A nanobody against a bacterial DUF4440 domain-containing protein

The starting design was a nanobody that sat against the amino-terminal stretch and first helix of its target, a bacterial DUF4440 domain-containing protein, and reached across to a loop near the other end of the chain. Everything said here about structures and binding came from computational prediction, and none of it was measured.

Target sequence: MDQDALTDAPTDAVITAERALLDPATRSDRSRVAALLDDDFREIGASGRLFDRAAIIDALAAERPAPADGPAPEAVPAPIPAPIPVHRELDELVATRIADDLVLLTYRLRGPGGVSRRSSLWRLTAQGPRIAFHQGTPAPDEA

Starting nanobody: QVQLQESGGGLVQAGGSLRLSCAASGNTLEYNAVGWYRQAPGKEREFVAAIFSSGSTKYADSVKGRFTISRDNAKNTVYLQMNSLKPEDTAVYYCASGFGKYWGQGTQVTVSS

Predicted complex (target, then binder):
């Protein structure tokens, strides 16, 4: 009864949180980012670079906004998916409850900088979802 | 620690309205589903309404069209607007979050005929 009414609640929360981590307003706010990261968070970036929780918080806080009219800025570190400057499209999103407290999220991310495939592992905690792992893989042939 | 506090209950005549509040600390309701449940004396606790992180909502059939759930992320609070109240709505109302792990202590709603 209670499970039937709220069966989709965990995956709904994970998808909402993933989209929040792609939002520039969230990425620039250390406390909002920290609240969505598991204590043991790790990421393998699209370049193969490894990030831990502290490195991700620092990297996102150091992102420079792209100028509205200017040339593309120098490369900006983007440990959780490479930043999509102004317009991002997520499609082929699949959320799978792989254990009572774990959701695997996979999706394709498209933008001016290219296409990548992303995977995230989210832990469901009493305080809310916490991302434990993220990995992006460039998919240039899917443009 | 996660804490949920209900408020807004009371005595109201049939046909009247009440607004319940569920204020949270220790978690962010924006990234949680919040459910309202009620328990009348001698009955099992039953689902009333829920709001999901995305903003989508669900309602029990017995309250559709009369009750509206909403969320204010800035106040970390969820509301249940209860209109056209009936004596059958008399119960203790509880909010729950943390995917069912945390419950408030409840607020009494009594609807007199």
């Amino acid at each position: 009864m209670d499970q039937d009414a709220l069966t989709d609640a965990p995956t709904d929360a994970v998808i909402t949180a993933e989209r929040a981590l792609l939002d520039p307003a969230t990425r620039s706010d250390r406390s909002r980012v920290a609240a969505l990261l598991d204590d043991d968070f790790r990421e393998i970036g699209a370049s193969g670079r490894l990030f831990d929780r502290a490195a991700i918080i620092d990297a996102l806080a150091a992102e420079r906004p792209a100028p509205a009219d200017g040339p593309a800025p120098e490369a900006v570190p983007a440990p959780i998916p490479a930043p999509i400057p102004v317009h991002r499209e997520l499609d082929e999103l699949v959320a799978t409850r792989i254990a009572d407290d774990l959701v695997l999220l996979t999706y394709r991310l498209r933008g001016p900088g290219g296409v990548s495939r992303r995977s995230s592992l989210w832990r469901l905690t009493a305080q809310g979802p916490r991302i434990a792992f993220h990995q992006g893989t460039p998919a240039p042939d899917e443009a | 620690q996660v804490q949920l506090q209900e408020s807004g209950g009371g005595l109201v005549q049939a046909g009247g309205s009440l607004r319940l509040s569920c204020a949270a600390s220790g978690n962010t309701l924006e990234y949680n589903a919040v459910g309202w449940y009620r328990q009348a004396p001698g009955k099992e606790r039953e689902f009333v309404a829920a709001i999901f992180s995305s903003g989508s909502t669900k309602y029990a059939d017995s309250v559709k069209g009369r009750f509206t759930i909403s969320r204010d992320n800035a106040k970390n609070t969820v509301y249940l607007q209860m209109n056209s109240l009936k004596p059958e709505d008399t119960a203790v109302y509880y909010c729950a979050s943390g995917f069912g792990k945390y419950w408030g202590q409840g607020t009494q709603v009594t609807v007199s005929s």

Residues are numbered sequentially along each chain, with no antibody numbering scheme. In the binder's CDR1, Tyr31 lay against target residues Thr16, Ala17, Ala20, Leu36 and Pro129. In CDR2, Phe52 covered the target's Leu6, Asp8, Ala9 and Asp12, while Ser53 and Ser54 hydrogen bonded to that same Asp12. Phe99 of CDR3 rested on target Ala9, Pro10, Ala13 and Leu124. At one edge, binder Val2, Asn27 and Tyr102 met the target loop bearing Ala126 and Gln127. At the other, binder Tyr37, Phe47 and Lys58 met the target's Asp2 and Ala5. Each mutant was made from, and compared with, the best design so far, called the parent.

The first mutant had glutamine in place of Asn27 in CDR1, and predicted affinity increased. The asparagine had only leaned against the target's Gln127. Glutamine kept that contact and added a hydrogen bond to the backbone of target Ala126, probably because its extra methylene brought the amide within reach. Elsewhere, binder Phe99 gained a contact with target Gly128, and binder Phe52 lost one with target Asp8. This mutant became the parent.

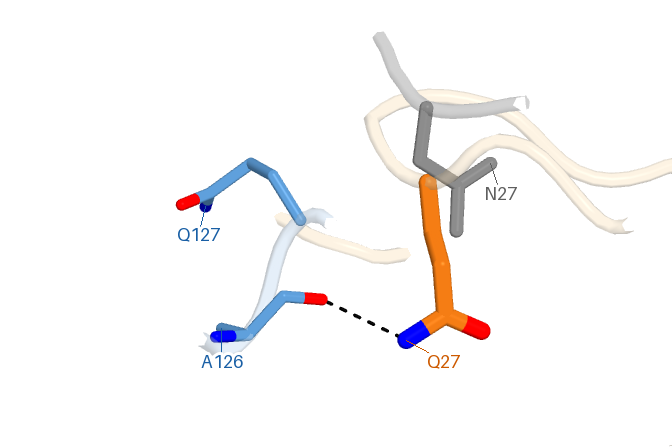
Glutamine (orange) in place of binder Asn27 (gray), with target Ala126 and Gln127 in blue. Here and below, any dashes link polar atoms that lie close in one sampled model; the text follows the consensus of the predictions, so the two can differ.

Arginine in place of Gly26 in CDR1, together with glycine in place of Ser54 in CDR2, scored far below the parent. Gly26 had only grazed the target's Ala126 and Gln127, whereas Ser54 had hydrogen bonded to target Asp12 and Thr16 through its backbone and to Asp12 through its hydroxyl. The mutant could not be placed on the target with confidence. Losing the hydroxyl or crowding the loop with arginine could each have been responsible.

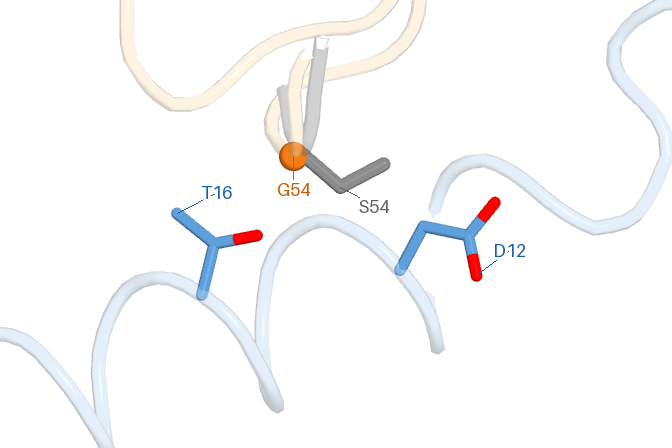
Glycine in place of binder Ser54, with target Asp12 and Thr16.

With methionine in place of Gly35 in CDR1 and leucine in place of Phe52 in CDR2, the modelled interaction got much weaker. Methionine packed against the target's Leu6, which glycine had hardly reached. Leucine, however, touched only target Asp12, where the phenyl ring had also covered Leu6 and Ala9. Binder Ala33, Tyr37 and Phe47 lost contacts with target Ala9, Asp2 and Ala5, respectively. Leucine may have been too small to replace the ring, or methionine may have displaced the target's amino-terminal stretch.

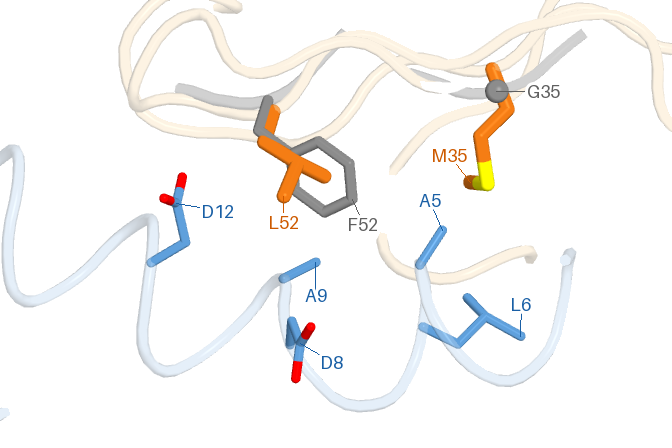
Methionine in place of binder Gly35 and leucine in place of Phe52, with target Ala5, Leu6, Asp8, Ala9 and Asp12.

Serine in place of Tyr31 in CDR1 was expected to hurt binding greatly. The tyrosine had spanned a largely nonpolar patch formed by the target's Thr16, Ala17, Ala20, Leu36 and Pro129, and with serine no reliable binding arrangement emerged. Small side chains such as alanine leave room for a ring to lie close to a helix. Serine could not cover such a surface, so the mutation probably removed a main anchor.

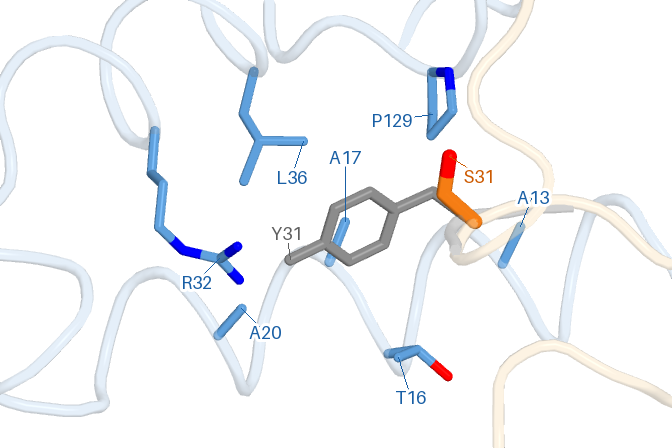
Serine in place of binder Tyr31, overlaid on the parent's pose, with target Thr16, Ala17, Ala20, Leu36 and Pro129.

A mutant with serine in place of Asn32, also in CDR1, was far inferior by the score. The asparagine had just brushed target Ala13, and serine made no consistent contact. Farther away, binder Tyr37 lost its hold on target Asp2, and binder Phe99 left target Gly128. So faint a direct contact did not explain the drop, and Asn32 may instead have helped to shape the binder's own loop.

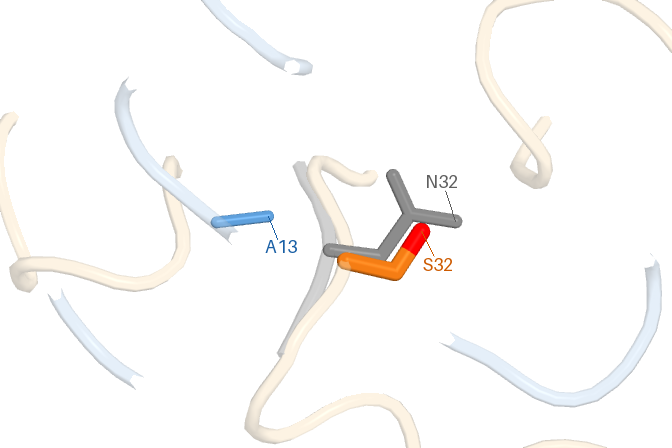
Serine in place of binder Asn32, with target Ala13.

Predicted affinity decreased sharply with asparagine in place of Gln27 and proline in place of Ala33, both in CDR1. The restored asparagine still touched target Gln127 but lacked the hydrogen bond to the Ala126 backbone. Proline rested on target Ala9, as alanine had. Binder Asn32 gained a hydrogen bond to the backbone of target Gln127 and binder Phe52 regained target Asp8, while binder Tyr37 lost its bond to target Asp2 and binder Ser53 packed less against target Asp12. The reversion undid the earlier gain, and proline, which constrains the backbone and has no amide hydrogen, may have added a cost of its own.

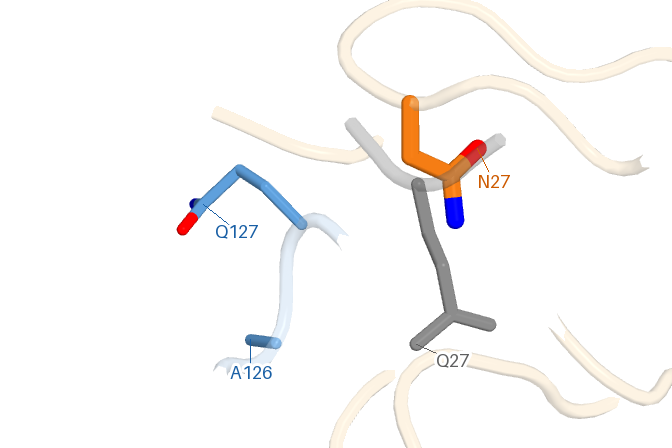
Asparagine in place of binder Gln27, with target Ala126 and Gln127.

Another mutant carried glutamate in place of Phe52 and valine in place of Ser54, both in CDR2, and it scored far below the parent. Phe52 had covered the target's Leu6, Ala9 and Asp12, and Ser54 had bonded to target Asp12 and Thr16. The prediction no longer settled on a trustworthy complex. Glutamate would bring negative charge close to the target's Asp8 and Asp12, and valine has no hydroxyl to offer a carboxylate, so either mutation was a plausible cause.

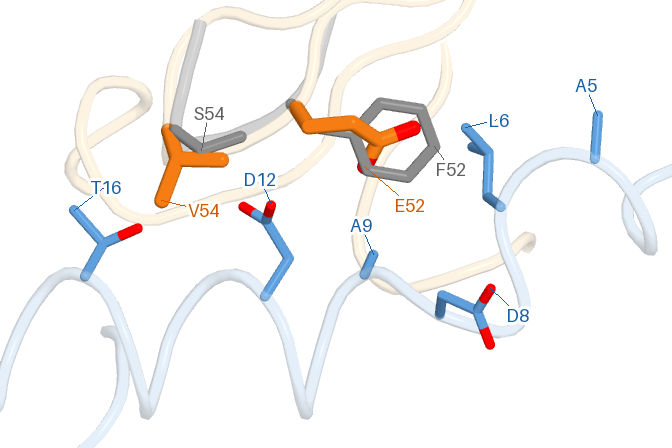
Glutamate in place of binder Phe52 and valine in place of Ser54, overlaid on the parent's pose, with target Leu6, Asp8, Ala9, Asp12 and Thr16.

Glutamate in place of Gln27 made the modelled interaction much weaker. It kept the contact with target Gln127 but lost the hydrogen bond to the backbone of target Ala126. Binder Ser53, Lys58 and Phe99 also lost contacts with target Ala13, Ala5 and Gly128, respectively. Glutamate is about as long as glutamine, but its carboxylate cannot donate a hydrogen bond to a carbonyl. Taken with the asparagine results, this suggested that the position needed both reach and a neutral amide.

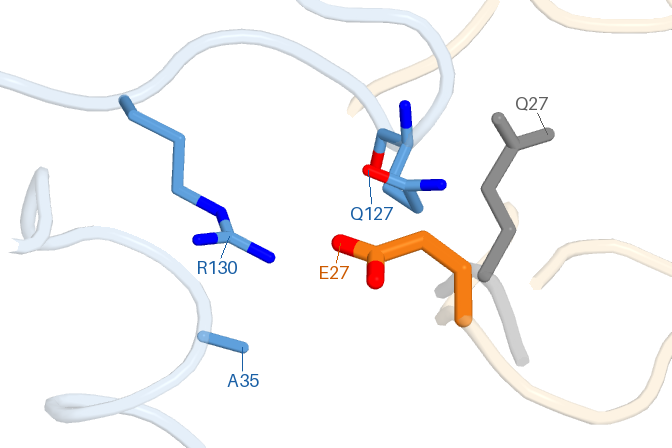
Glutamate in place of binder Gln27, with the parent overlaid on the mutant's pose and target Ala35, Gln127 and Arg130 drawn.

Aspartate in place of Glu30 in CDR1 was inferior by the score. The glutamate had formed a salt bridge with the target's Arg32, whereas aspartate had no lasting contact. The charge was unchanged, so the shorter side chain probably fell short of the arginine. Binder Gln27 moved its hydrogen bond from the backbone of target Ala126 to that of Gln127, and binder Ser53 traded packing on target Asp12 and Ala13 for more hydrogen bonding to Asp12. These adjustments evidently did not compensate.

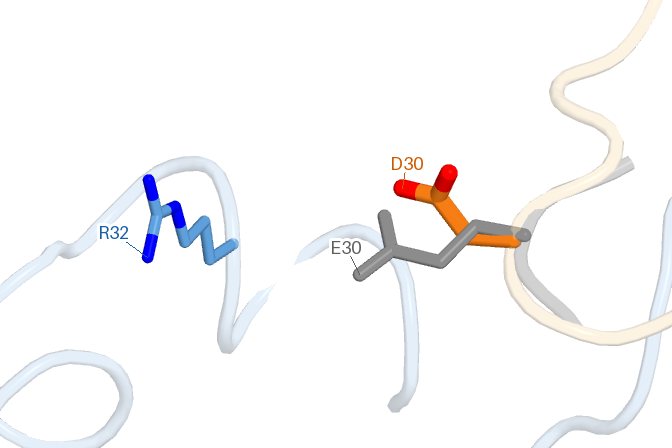
Aspartate in place of binder Glu30, with target Arg32.

With glutamate in place of Asn32, predicted affinity decreased greatly. The asparagine's light touch on target Ala13 gave way to a complex too uncertain to interpret. Both a smaller neutral residue and a longer charged one had now fared badly here. That fitted a structural role for the asparagine, although the contacts could not establish one.

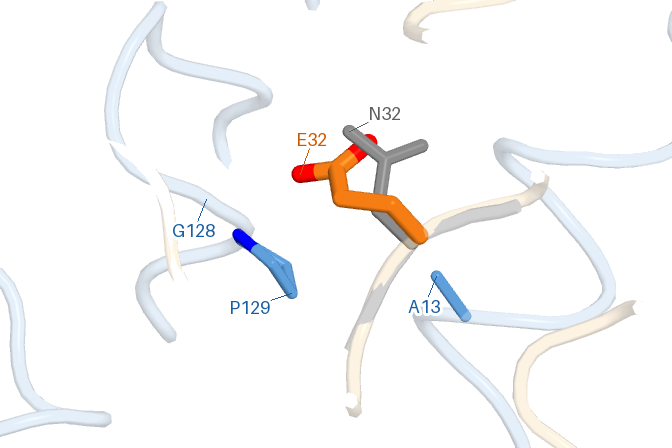
Glutamate in place of binder Asn32, overlaid on the parent's pose, with target Ala13, Gly128 and Pro129.

Leucine in place of Ser54 in CDR2 was expected to hurt considerably. Where serine had bonded to the target's Asp12 and Thr16, the mutant yielded no dependable pose. This time the position was changed alone. Glycine, valine and leucine differ widely in size but all lack a hydroxyl, so loss of the side-chain bond to Asp12 was the simplest explanation consistent with all of them.

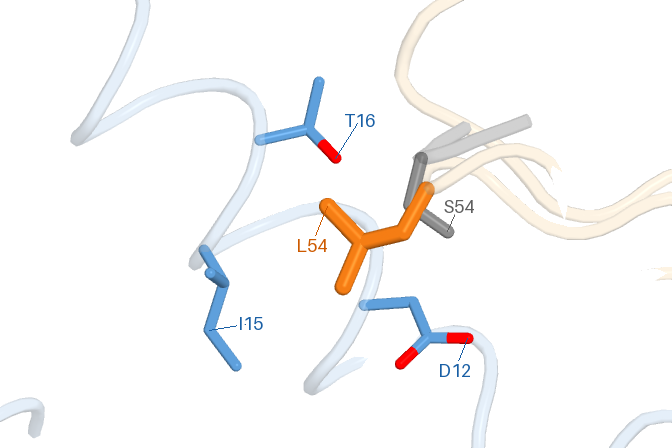
Leucine in place of binder Ser54, with target Asp12, Ile15 and Thr16.

The modelled interaction also got far weaker with tyrosine in place of Phe52. Phenylalanine had lain across the target's Leu6, Ala9 and Asp12. Tyrosine instead touched target Ala5 and hydrogen bonded to its backbone, while binder Lys58 lost its own bond to that backbone. The added hydroxyl apparently drew the ring out of its seat, sacrificing packing merely to exchange one hydrogen bond for another.

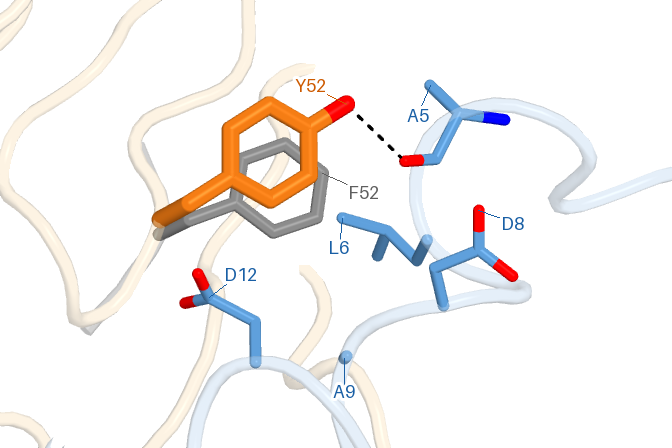
Tyrosine in place of binder Phe52, with target Ala5, Leu6, Asp8, Ala9 and Asp12.

Tyrosine in place of Ser53 in CDR2 scored far below the parent. Serine had nestled against the target's Asp12, Ala13 and Thr16, with its backbone hydrogen bonded to Asp12. With tyrosine, the binder's placement became uncertain. There was probably no room for a ring where the loop ran so close to the helix.

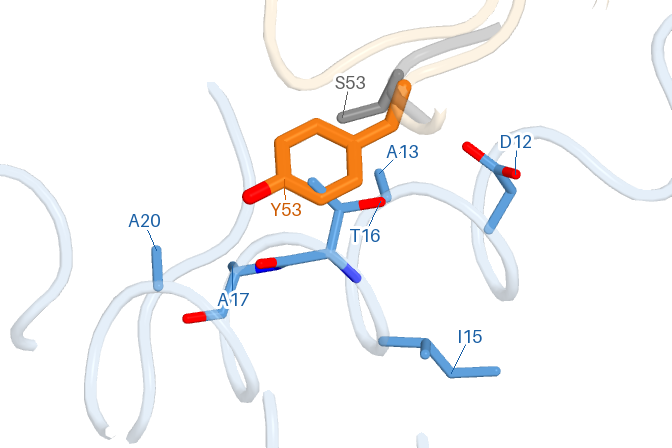
Tyrosine in place of binder Ser53, overlaid on the parent's pose, with target Asp12, Ala13, Thr16, Ala17 and Ala20.

Predicted affinity decreased with glycine in place of Tyr102 in CDR3. The tyrosine had rested on target Ala126, and glycine made no persistent contact. The cost may have come from that lost packing or from the flexibility that glycine adds to a loop.

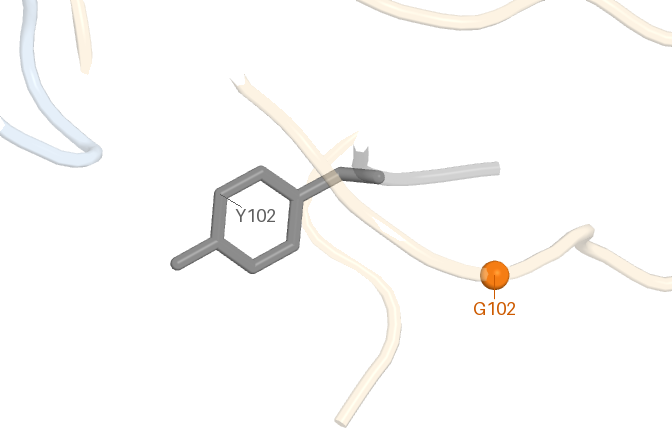
Glycine in place of binder Tyr102, with the parent overlaid on the mutant's pose and no target residue near enough to be drawn.

A mutant with arginine in place of both Lys101 and Tyr102 in CDR3 was superior by the score. Lys101 had scarcely reached the target's Gln3, whereas Arg101 formed a salt bridge with target Asp4. Binder Tyr37 left target Asp2 to hydrogen bond with Asp4 as well, and binder Phe52 regained target Asp8. Arg102 gave up the packing on target Ala126 and found no stable partner, so that packing was dispensable in this setting. The salt bridge and the extra positive charge near an acidic target were both plausible sources of the gain, but neither mutation was tested alone. Both were carried forward.

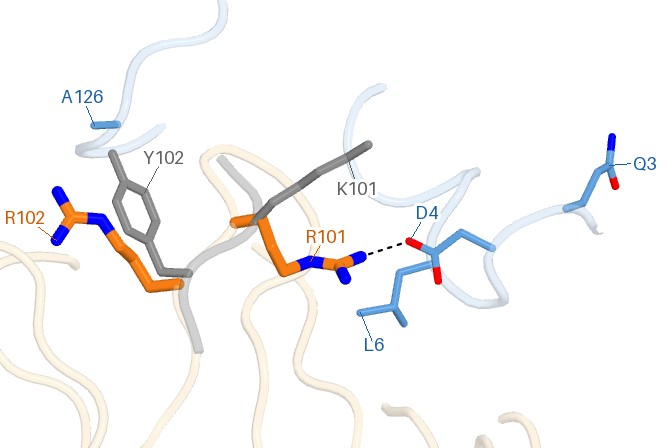
Arginine in place of binder Lys101 and Tyr102, with target Gln3, Asp4, Leu6 and Ala126.

This mutant was the best design overall. It differed from the start by Gln27, Arg101 and Arg102, scored far above it, and had a confidently predicted interface. In this complex Gln27 still touched target Gln127, though its earlier hydrogen bond to Ala126 was not evident.

Final nanobody: QVQLQESGGGLVQAGGSLRLSCAASGQTLEYNAVGWYRQAPGKEREFVAAIFSSGSTKYADSVKGRFTISRDNAKNTVYLQMNSLKPEDTAVYYCASGFGRRWGQGTQVTVSS

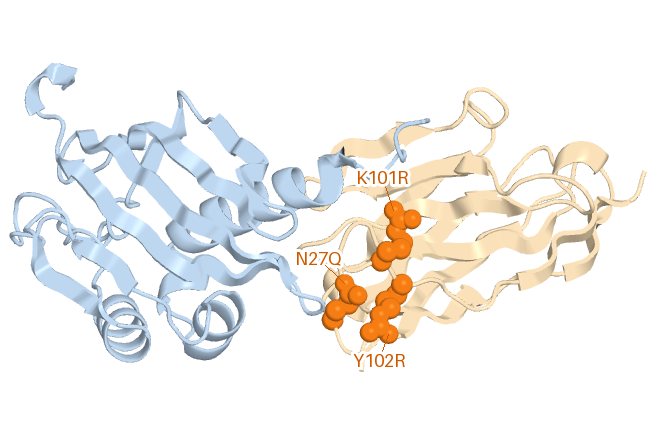
The final complex, with the target pale blue, the binder pale orange and the side chains that differ from the start shown as orange spheres.

For this target, the predictions favored aromatic rings laid over the alanine-rich helix and its neighbors. Binder Tyr31 covered the patch around target Ala17, Ala20 and Pro129, and binder Phe52, preferred without a hydroxyl, covered target Leu6 through Asp12. Binder Phe99 spanned target Ala9, Pro10, Ala13 and Leu124, but was never varied. Beside target Asp12 and Thr16, the predictions favored a small residue at binder position 53 and a hydroxyl at 54, with serine serving at both.

Around the rim, they favored glutamine at binder position 27 by the target's Ala126 and Gln127, glutamate at 30 for its reach toward target Arg32, and the arginine pair at 101 and 102, with Arg101 meeting target Asp4. They argued against shrinking Tyr31, putting bulk at binder positions 53 or 54, introducing negative charge at 27, placing glycine at 102, and replacing binder Asn32, even though it hardly touched the target.